Mutations in a minibinder against a Moritella diphosphokinase

The target is 2-amino-4-hydroxy-6-hydroxymethyldihydropteridine diphosphokinase from Moritella.

Target sequence: MALVHIGVGSNINKEVNVANALQDLDIMFDNCRVSSIFESAAVNCTGDNYYNLVVEFTTSLSITALMQCLKDLEITHGRKATDRRYAPRTLDLDLLLFDNVIQSESPVLPRPEILYHAFVLWPLAELAPDLCHPESGMTMAALWRDFDKSTQVLALAQWQWPAITELV

Starting binder sequence: SEEQRARNRALHAELKEFLSKLQNGELTPEEVERRAEEIRRKLEASGYSRAQAMLDALDIMVGLWRAQ

This is the structural model for those sequences.
């Protein structure tokens, strides 16, 4: 059993796509916990604000199988878009941590964005404050405390998801 | 109806239990193929609004299992 953290992001039909992703993850995986949902200022090409959150769960899947699972989920959510030929991706699922694994590719773990993006680090530190970063040995809470927040606009989203157990 | 909601909750719980056991290696190959087909058939017949999402989850996880 591996303890896994993934980043979840959406900027299109955000409430629906996030809710659906959480329901699917809860069906597929055990011991799911979720952070608050955060909203980032629009800097991307679409101009829409992004929702970001972190999900923790346990799995017996290998890293390779889990990456394929996450890719398949992203495709499924993109396939549900109204114009399949031109639909942008509606859901991003990024593997952040897989136990204490450190690897340089396929994918890079720990995910470098943990250290560089408030929209990854804040929800991760909220959810798992005592979790240690595998490379630095610092807790997520310590990393967030030391993070330079002046250059990245991020706030709690107005919408927050209902409890996973209430989504059946 | 309340009867339909109870059936949907039971089907959801059945899928979750199956996928948990599948990942943990707690099922024989014959059990995997049999239970996956039974759950697929129930989902396809259910009329449950989430049935397609649950079928997608089933197909993803069984597909991963078959490929190993």
């Amino acid at each position: 059993m591996a303890l896994v953290h993934i980043g979840v992001g959406s900027n299109i039909n955000k409430e629906v796509n996030v809710a659906n992703a959480l329901q699917d993850l809860d069906i597929m995986f055990d011991n799911c916990r979720v952070s608050s949902i955060f909203e980032s200022a629009a800097v991307n090409c679409t101009g829409d604000n992004y929702y970001n959150l972190v999900v923790e769960f346990t799995t017996s899947l290998s890293i390779t199988a889990l990456m394929q699972c996450l890719k398949d989920l992203e495709i499924t959510h993109g396939r549900k878009a109204t114009d399949r030929r031109y639909a942008p991706r509606t859901l991003d699922l990024d593997l952040l941590l897989f136990d204490n694994v450190i690897q340089s590719e396929s994918p890079v773990l720990p995910r470098p964005e943990i250290l560089y993006h408030a929209f990854v680090l804040w929800p991760l530190a909220e959810l798992a404050p005592d979790l240690c970063h595998p490379e630095s040995g610092m807790t997520m809470a310590a990393l967030w405390r030391d993070f330079d927040k002046s250059t990245q606009v991020l706030a709690l989203a107005q919408w927050q998801w209902p409890a996973i157990t209430e989504l059946v | 109806s309340e009867e339909q909601r109870a059936r949907n909750r039971a089907l959801h719980a059945e899928l979750k239990e199956f996928l948990s056991k599948l990942q943990n290696g707690e099922l024989t190959p014959e059990e995997v193929e049999r239970r996956a087909e039974e759950i697929r058939r129930k989902l396809e017949a259910s009329g449950y609004s989430r049935a397609q999402a649950m079928l997608d989850a089933l197909d993803i996880m069984v597909g991963l299992w078959r490929a190993q």

All structures and mutation effects described here come from computation, and none has been measured experimentally.

Step 1 makes Q23T in helix 1 of the starting binder, which serves as the template. Binder Q23 hydrogen bonds to target T59 and the M28 backbone, and rests against target F29. The mutation is computed to be unfavorable. T23 only grazes target S60 and L61, and is probably too short to reach the glutamine's partners.

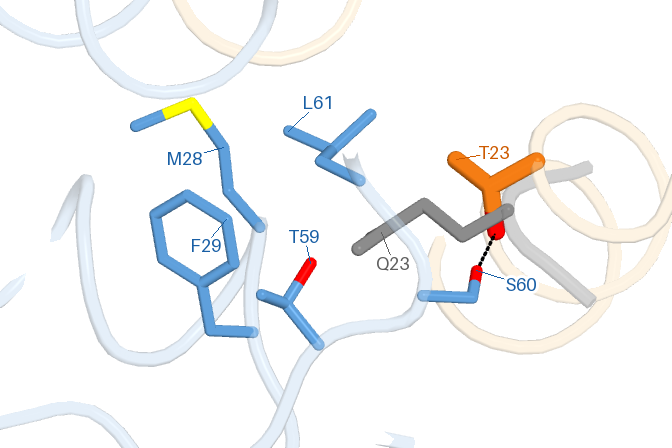
Q23T near target M28, F29 and T59, with the old side chain in gray, the new one in orange and target residues in blue. These views use one predicted model apiece and draw its polar contacts as dashes; a bond that most other predictions lack is treated as absent in the text.

Step 2, Q23F/R50W, replaces the same glutamine along with a loop arginine that hydrogen bonds to target Q23 and pairs with target D24. Together they are computed to be strongly unfavorable. F23 meets target L61, W50 hardly reaches target Q23, and binder S20 and N24 lose their hydrogen bonds. The aromatic rings likely make poor substitutes for these polar links, though neither mutation is isolated.

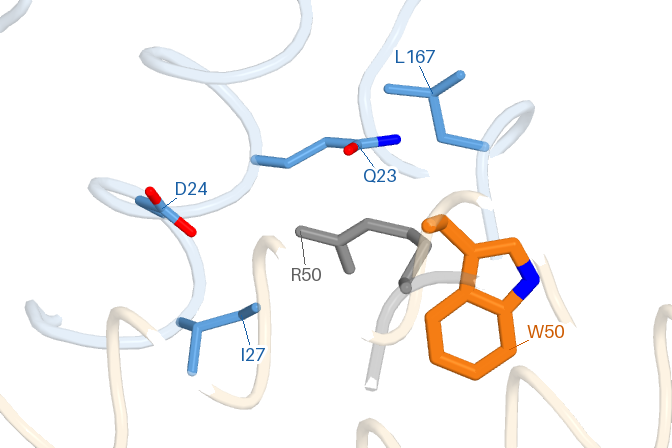
R50W beside target Q23, D24 and I27.

In step 3, N24R changes a helix 1 residue that hydrogen bonds to target S60. The computed effect is neutral. R24 only brushes target D30 and S60, while binder Q23 gains contact with target L61. The original hydrogen bond appears dispensable.

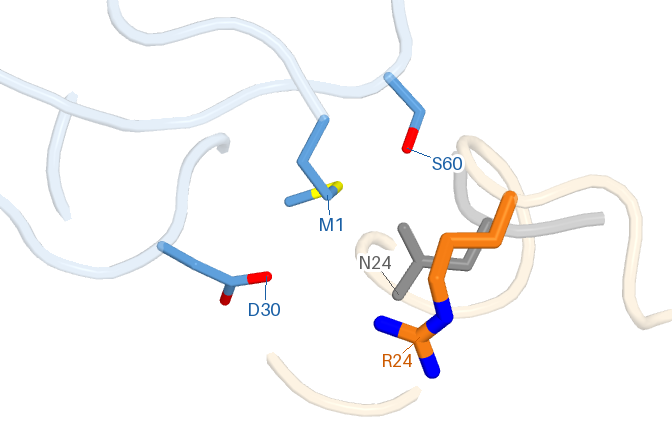
N24R near target M1, D30 and S60.

Step 4 is M61A, at a helix 3 methionine lying against target M28. This is computed to be highly unfavorable, and the binder can no longer be placed reliably on the target. Alanine presumably leaves a gap where the long nonpolar side chain covered M28.

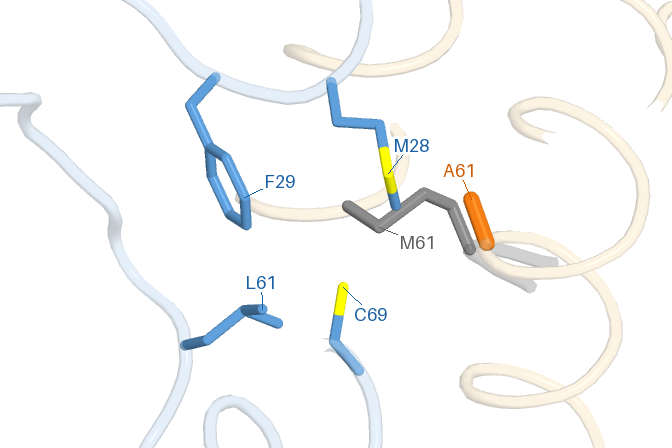
M61A with target M28, F29, L61 and C69.

Step 5 combines R9N/L15R in helix 1, where R9 touches target V168 and L15 touches target I27. The pair is computed to be very unfavorable, and no dependable binding mode emerges. A charge placed against nonpolar I27 is a plausible cause, but R9N may contribute.

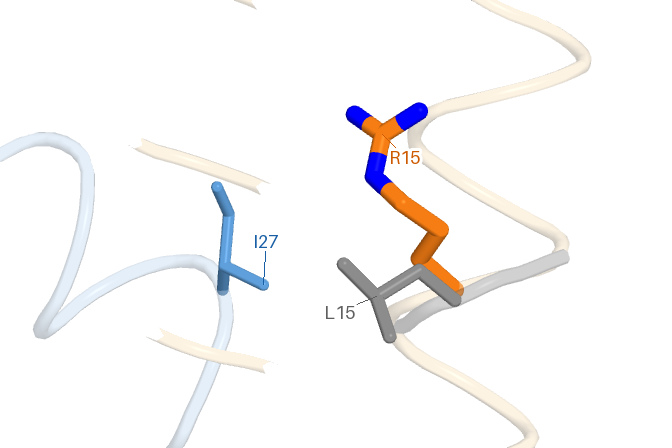
L15R next to target I27.

In step 6, D56N alters a helix 3 aspartate that contacts target T76 and forms a salt bridge with target R79. It is computed to make little difference. N56 keeps the T76 contact without the salt bridge, so that charge pair seems to add little.

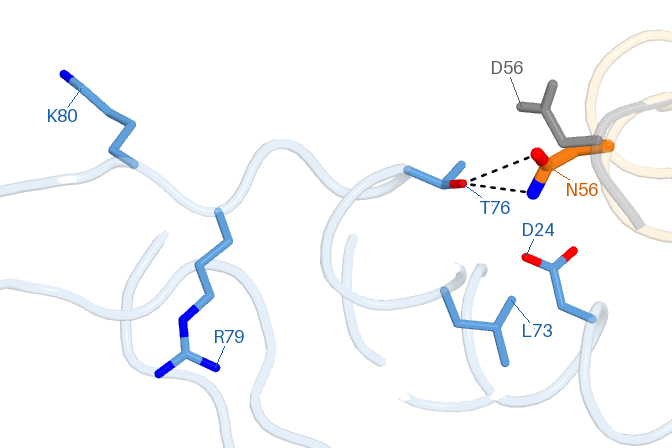
D56N near target T76 and R79.

Step 7 introduces A57Y, where the helix 3 alanine faces target M28. The result is computed to be strongly unfavorable. Y57 hydrogen bonds to the target M28 backbone and reaches target F29, L61 and C69, but the binder shifts and its K16 loses its hydrogen bonds to the target backbone. The rigid ring is probably too large to fit without displacing helix 1.

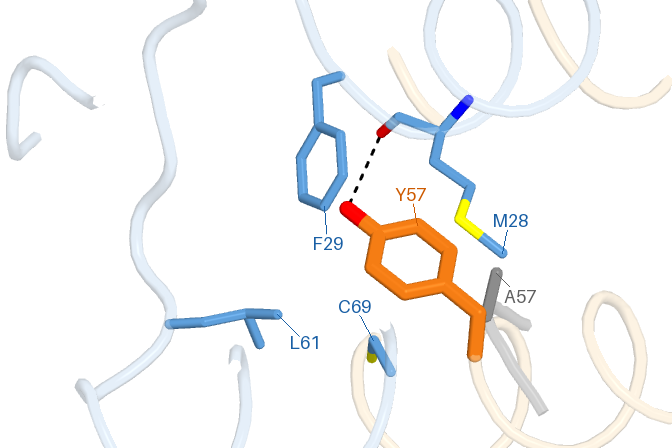
A57Y with target M28, F29, L61 and C69, the old binder overlaid on the new pose.

Step 8, I60L, changes a helix 3 residue that sits among target M28, C69, D72 and L73. The swap is computed to be neutral. L60 retains C69 and D72, and binder H12 gains a hydrogen bond to target D26. Another aliphatic side chain of the same size apparently serves about as well.

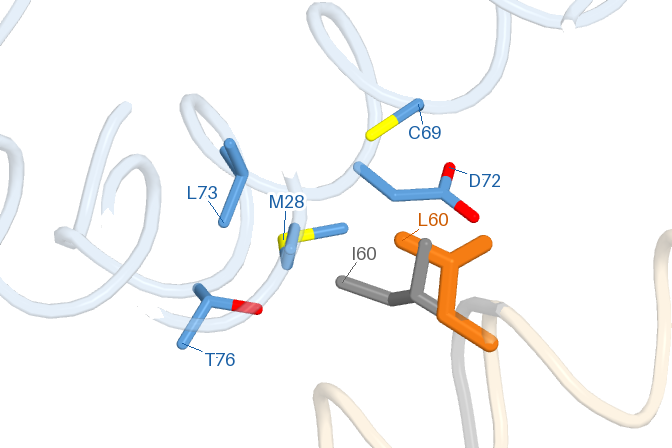
I60L among target M28, C69, D72 and L73.

Step 9 makes R50Y/I60V, replacing that isoleucine and the arginine linked to target Q23 and D24. The combination is computed to be unfavorable. Y50 lies against target Q23 and L167 without polar bonds, and V60 no longer reaches target L73. Binder K16 also loses its salt bridge to target D26, and binder S20 its hydrogen bond to target D30. These more distant losses may matter, and neither mutation can be singled out.

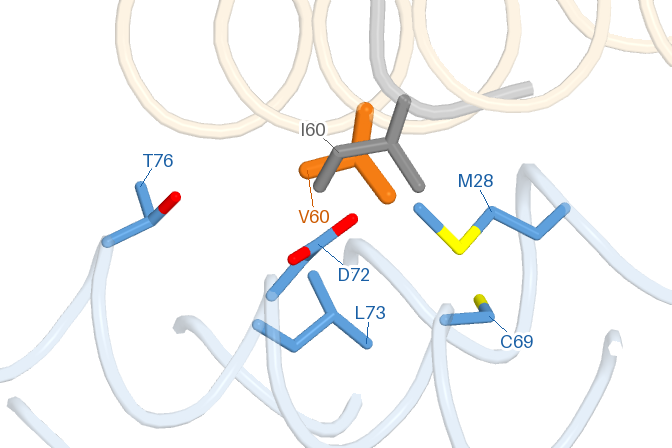
I60V with target M28, C69, D72 and L73.

Step 10 is H12R/M54R. In helix 1, H12 contacts target I27 and V168, while M54 in helix 3 only skims target I27. The pair is computed to be favorable and becomes the template. R12 forms a salt bridge with target D26, R54 forms one with target D24, and both lie against I27. Arginine likely suits this surface because its aliphatic stem can cover the isoleucine while its charged tip reaches a neighboring aspartate.

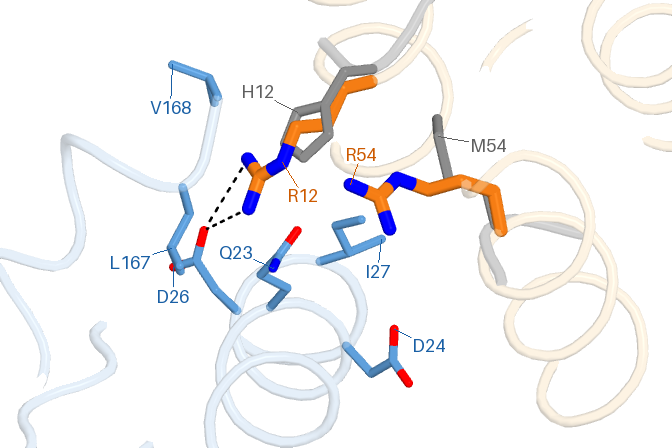
H12R/M54R around target D24, D26 and I27.

In step 11, A57L replaces the alanine facing target M28. It is computed to be favorable, and the template now carries H12R/M54R/A57L. L57 contacts target D24, I27 and M28, and binder K16 adds a salt bridge to target D30, although binder I60 leaves target L73. Leucine seems to fill space that alanine leaves empty, without the displacement seen with tyrosine.

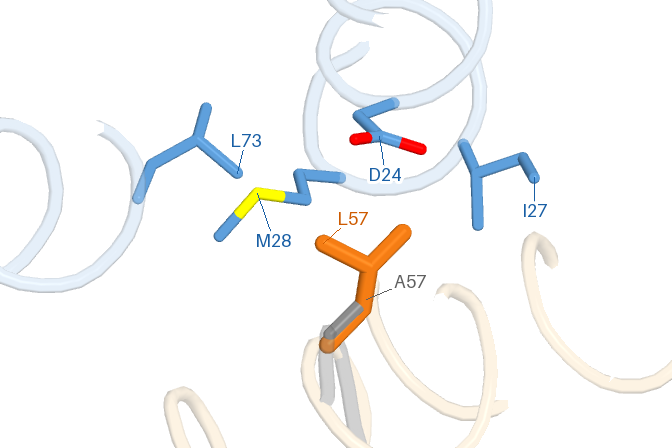
A57L against target D24, I27 and M28.

Step 12 makes K16R/A53L. K16 in helix 1 hydrogen bonds to the backbone of target D26 and F29, pairs with target D26 and D30, and touches target I27. A53 in helix 3 lies just within reach of target D24. The change is computed to be unfavorable. R16 preserves the lysine's contacts, while L53 meets target N20, and binder R50 loses its N20 packing and D24 salt bridge. Crowding by L53 is possible, but the contacts do not settle the cause.

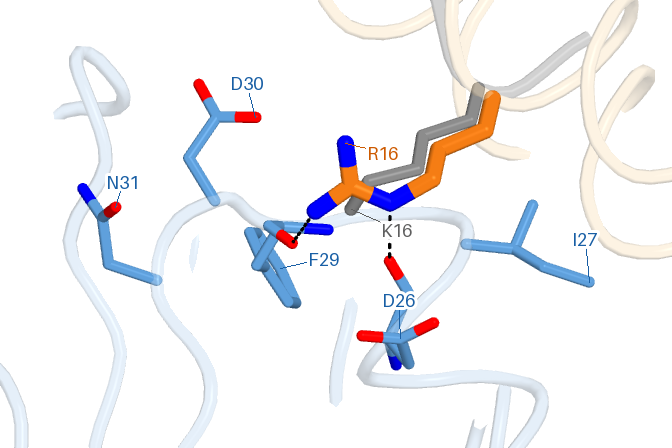
K16R with target D26, I27, F29 and D30.

Step 13, Y48F/R54M, changes a loop tyrosine at the fringe of target Q23 and V168, and the arginine that in this template contacts only target I27. The computed outcome is essentially unchanged. F48 has no lasting target contact and M54 only skims I27. This hints that R12 contributes more than R54, although H12R is not tested alone.

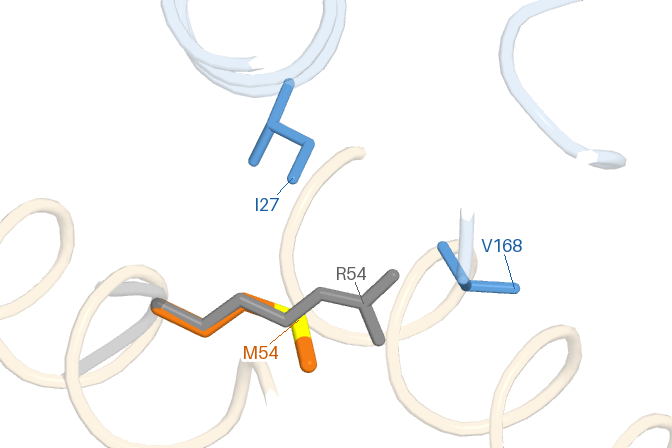
R54M near target I27 and V168.

In step 14, R50T removes an arginine that now hydrogen bonds to target N20 and Q23 and pairs with target D24. This is computed to be neutral. T50 makes no persistent contact, and binder I60 regains target L73. The arginine's polar links therefore look optional in this template, perhaps because exposed groups interact nearly as well with water. Their loss may not explain the earlier results with aromatic residues here.

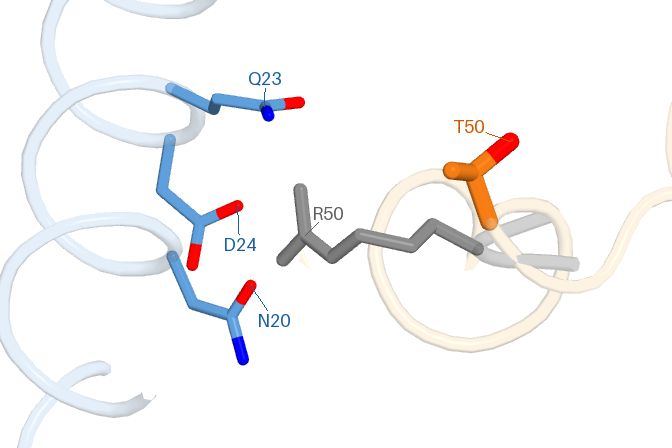
R50T near target N20, Q23 and D24.

Step 15 combines S20K/Q68E. S20 in helix 1 hydrogen bonds to target D30, and the binder's terminal Q68 grazes target L61. No appreciable change is computed. K20 forms a salt bridge with D30, and E68 has no stable contact. One polar link to D30 seems to stand in for another.

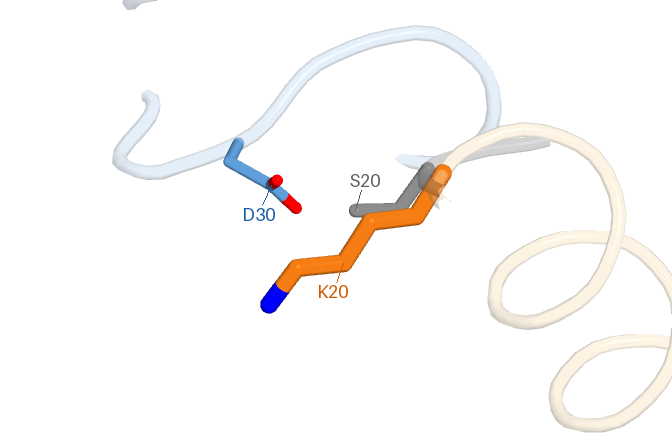
S20K beside target D30.

Step 16 is K16E/Y48V, replacing the lysine held by target D26, D30 and the nearby backbone, along with the peripheral loop tyrosine. The pair is computed to be highly unfavorable and yields no trustworthy binding mode. E16 would face acidic residues and cannot donate the lysine's hydrogen bonds. That is the likelier cause, though Y48V may also contribute.

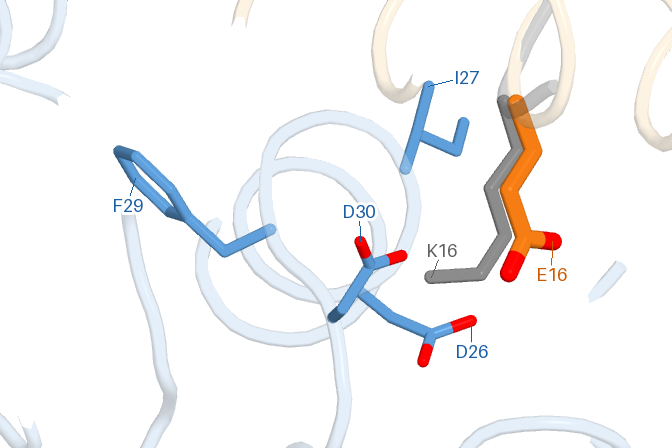
K16E near target D26, I27, F29 and D30, with the variant overlaid on the template's pose.

Step 17 makes R54A/Q68M, at binder residues touching target I27 and, marginally, target L61. The effect is computed to be negligible. A54 loses contact and M68 still only grazes L61, again suggesting that position 54 matters little once L57 is present.

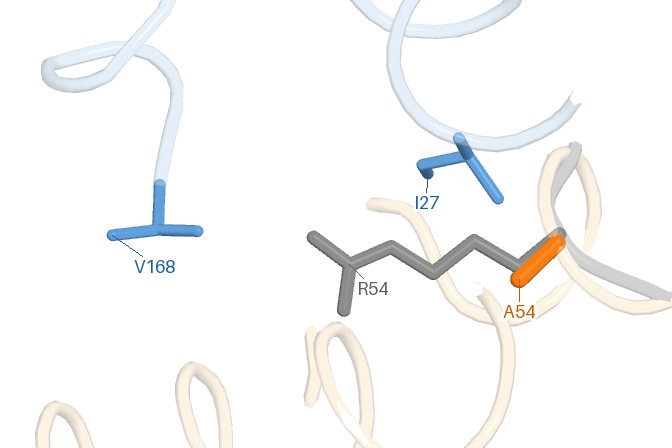
R54A near target I27 and V168.

The best design is the template from step 11, carrying H12R/M54R/A57L. It is computed to be much more favorable than the starting binder, and its interface is predicted with confidence. The salt bridges first seen for binder R12 and R54 do not persist in this model, but both residues still contact target I27.

Best binder sequence: SEEQRARNRALRAELKEFLSKLQNGELTPEEVERRAEEIRRKLEASGYSRAQARLDLLDIMVGLWRAQ

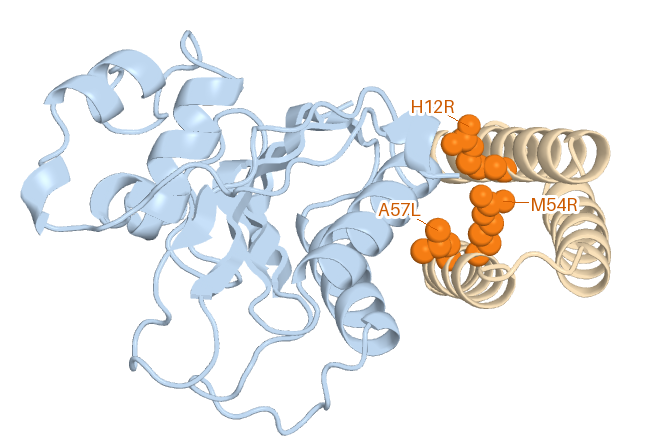
The final complex, with the target in pale blue, the binder in pale orange and the side chains that differ from the start as orange spheres.

The predictions favor a binder that covers target I27 and M28 with nonpolar side chains and meets the surrounding backbone and aspartates with hydrogen bond donors and positive charge. On the binder, this means methionine at 61, leucine at 57, and isoleucine or leucine at 60, with L15 and L19 retained against target I27. The polar side relies on glutamine at 23 and apparently lysine at 16. Arginine at 12 is probably helpful, while binder positions 20, 24, 54, 56 and 68 tolerate the alternatives tried, as does position 50 with threonine.

The predictions argue against alanine at binder position 61, tyrosine at 57 and threonine at 23. On the weaker evidence of paired mutations, they also discourage negative charge at 16, arginine at 15 and aromatic residues at 23 or 50. Extra contacts are not expected to improve binding if they disturb the fit around target I27 and M28.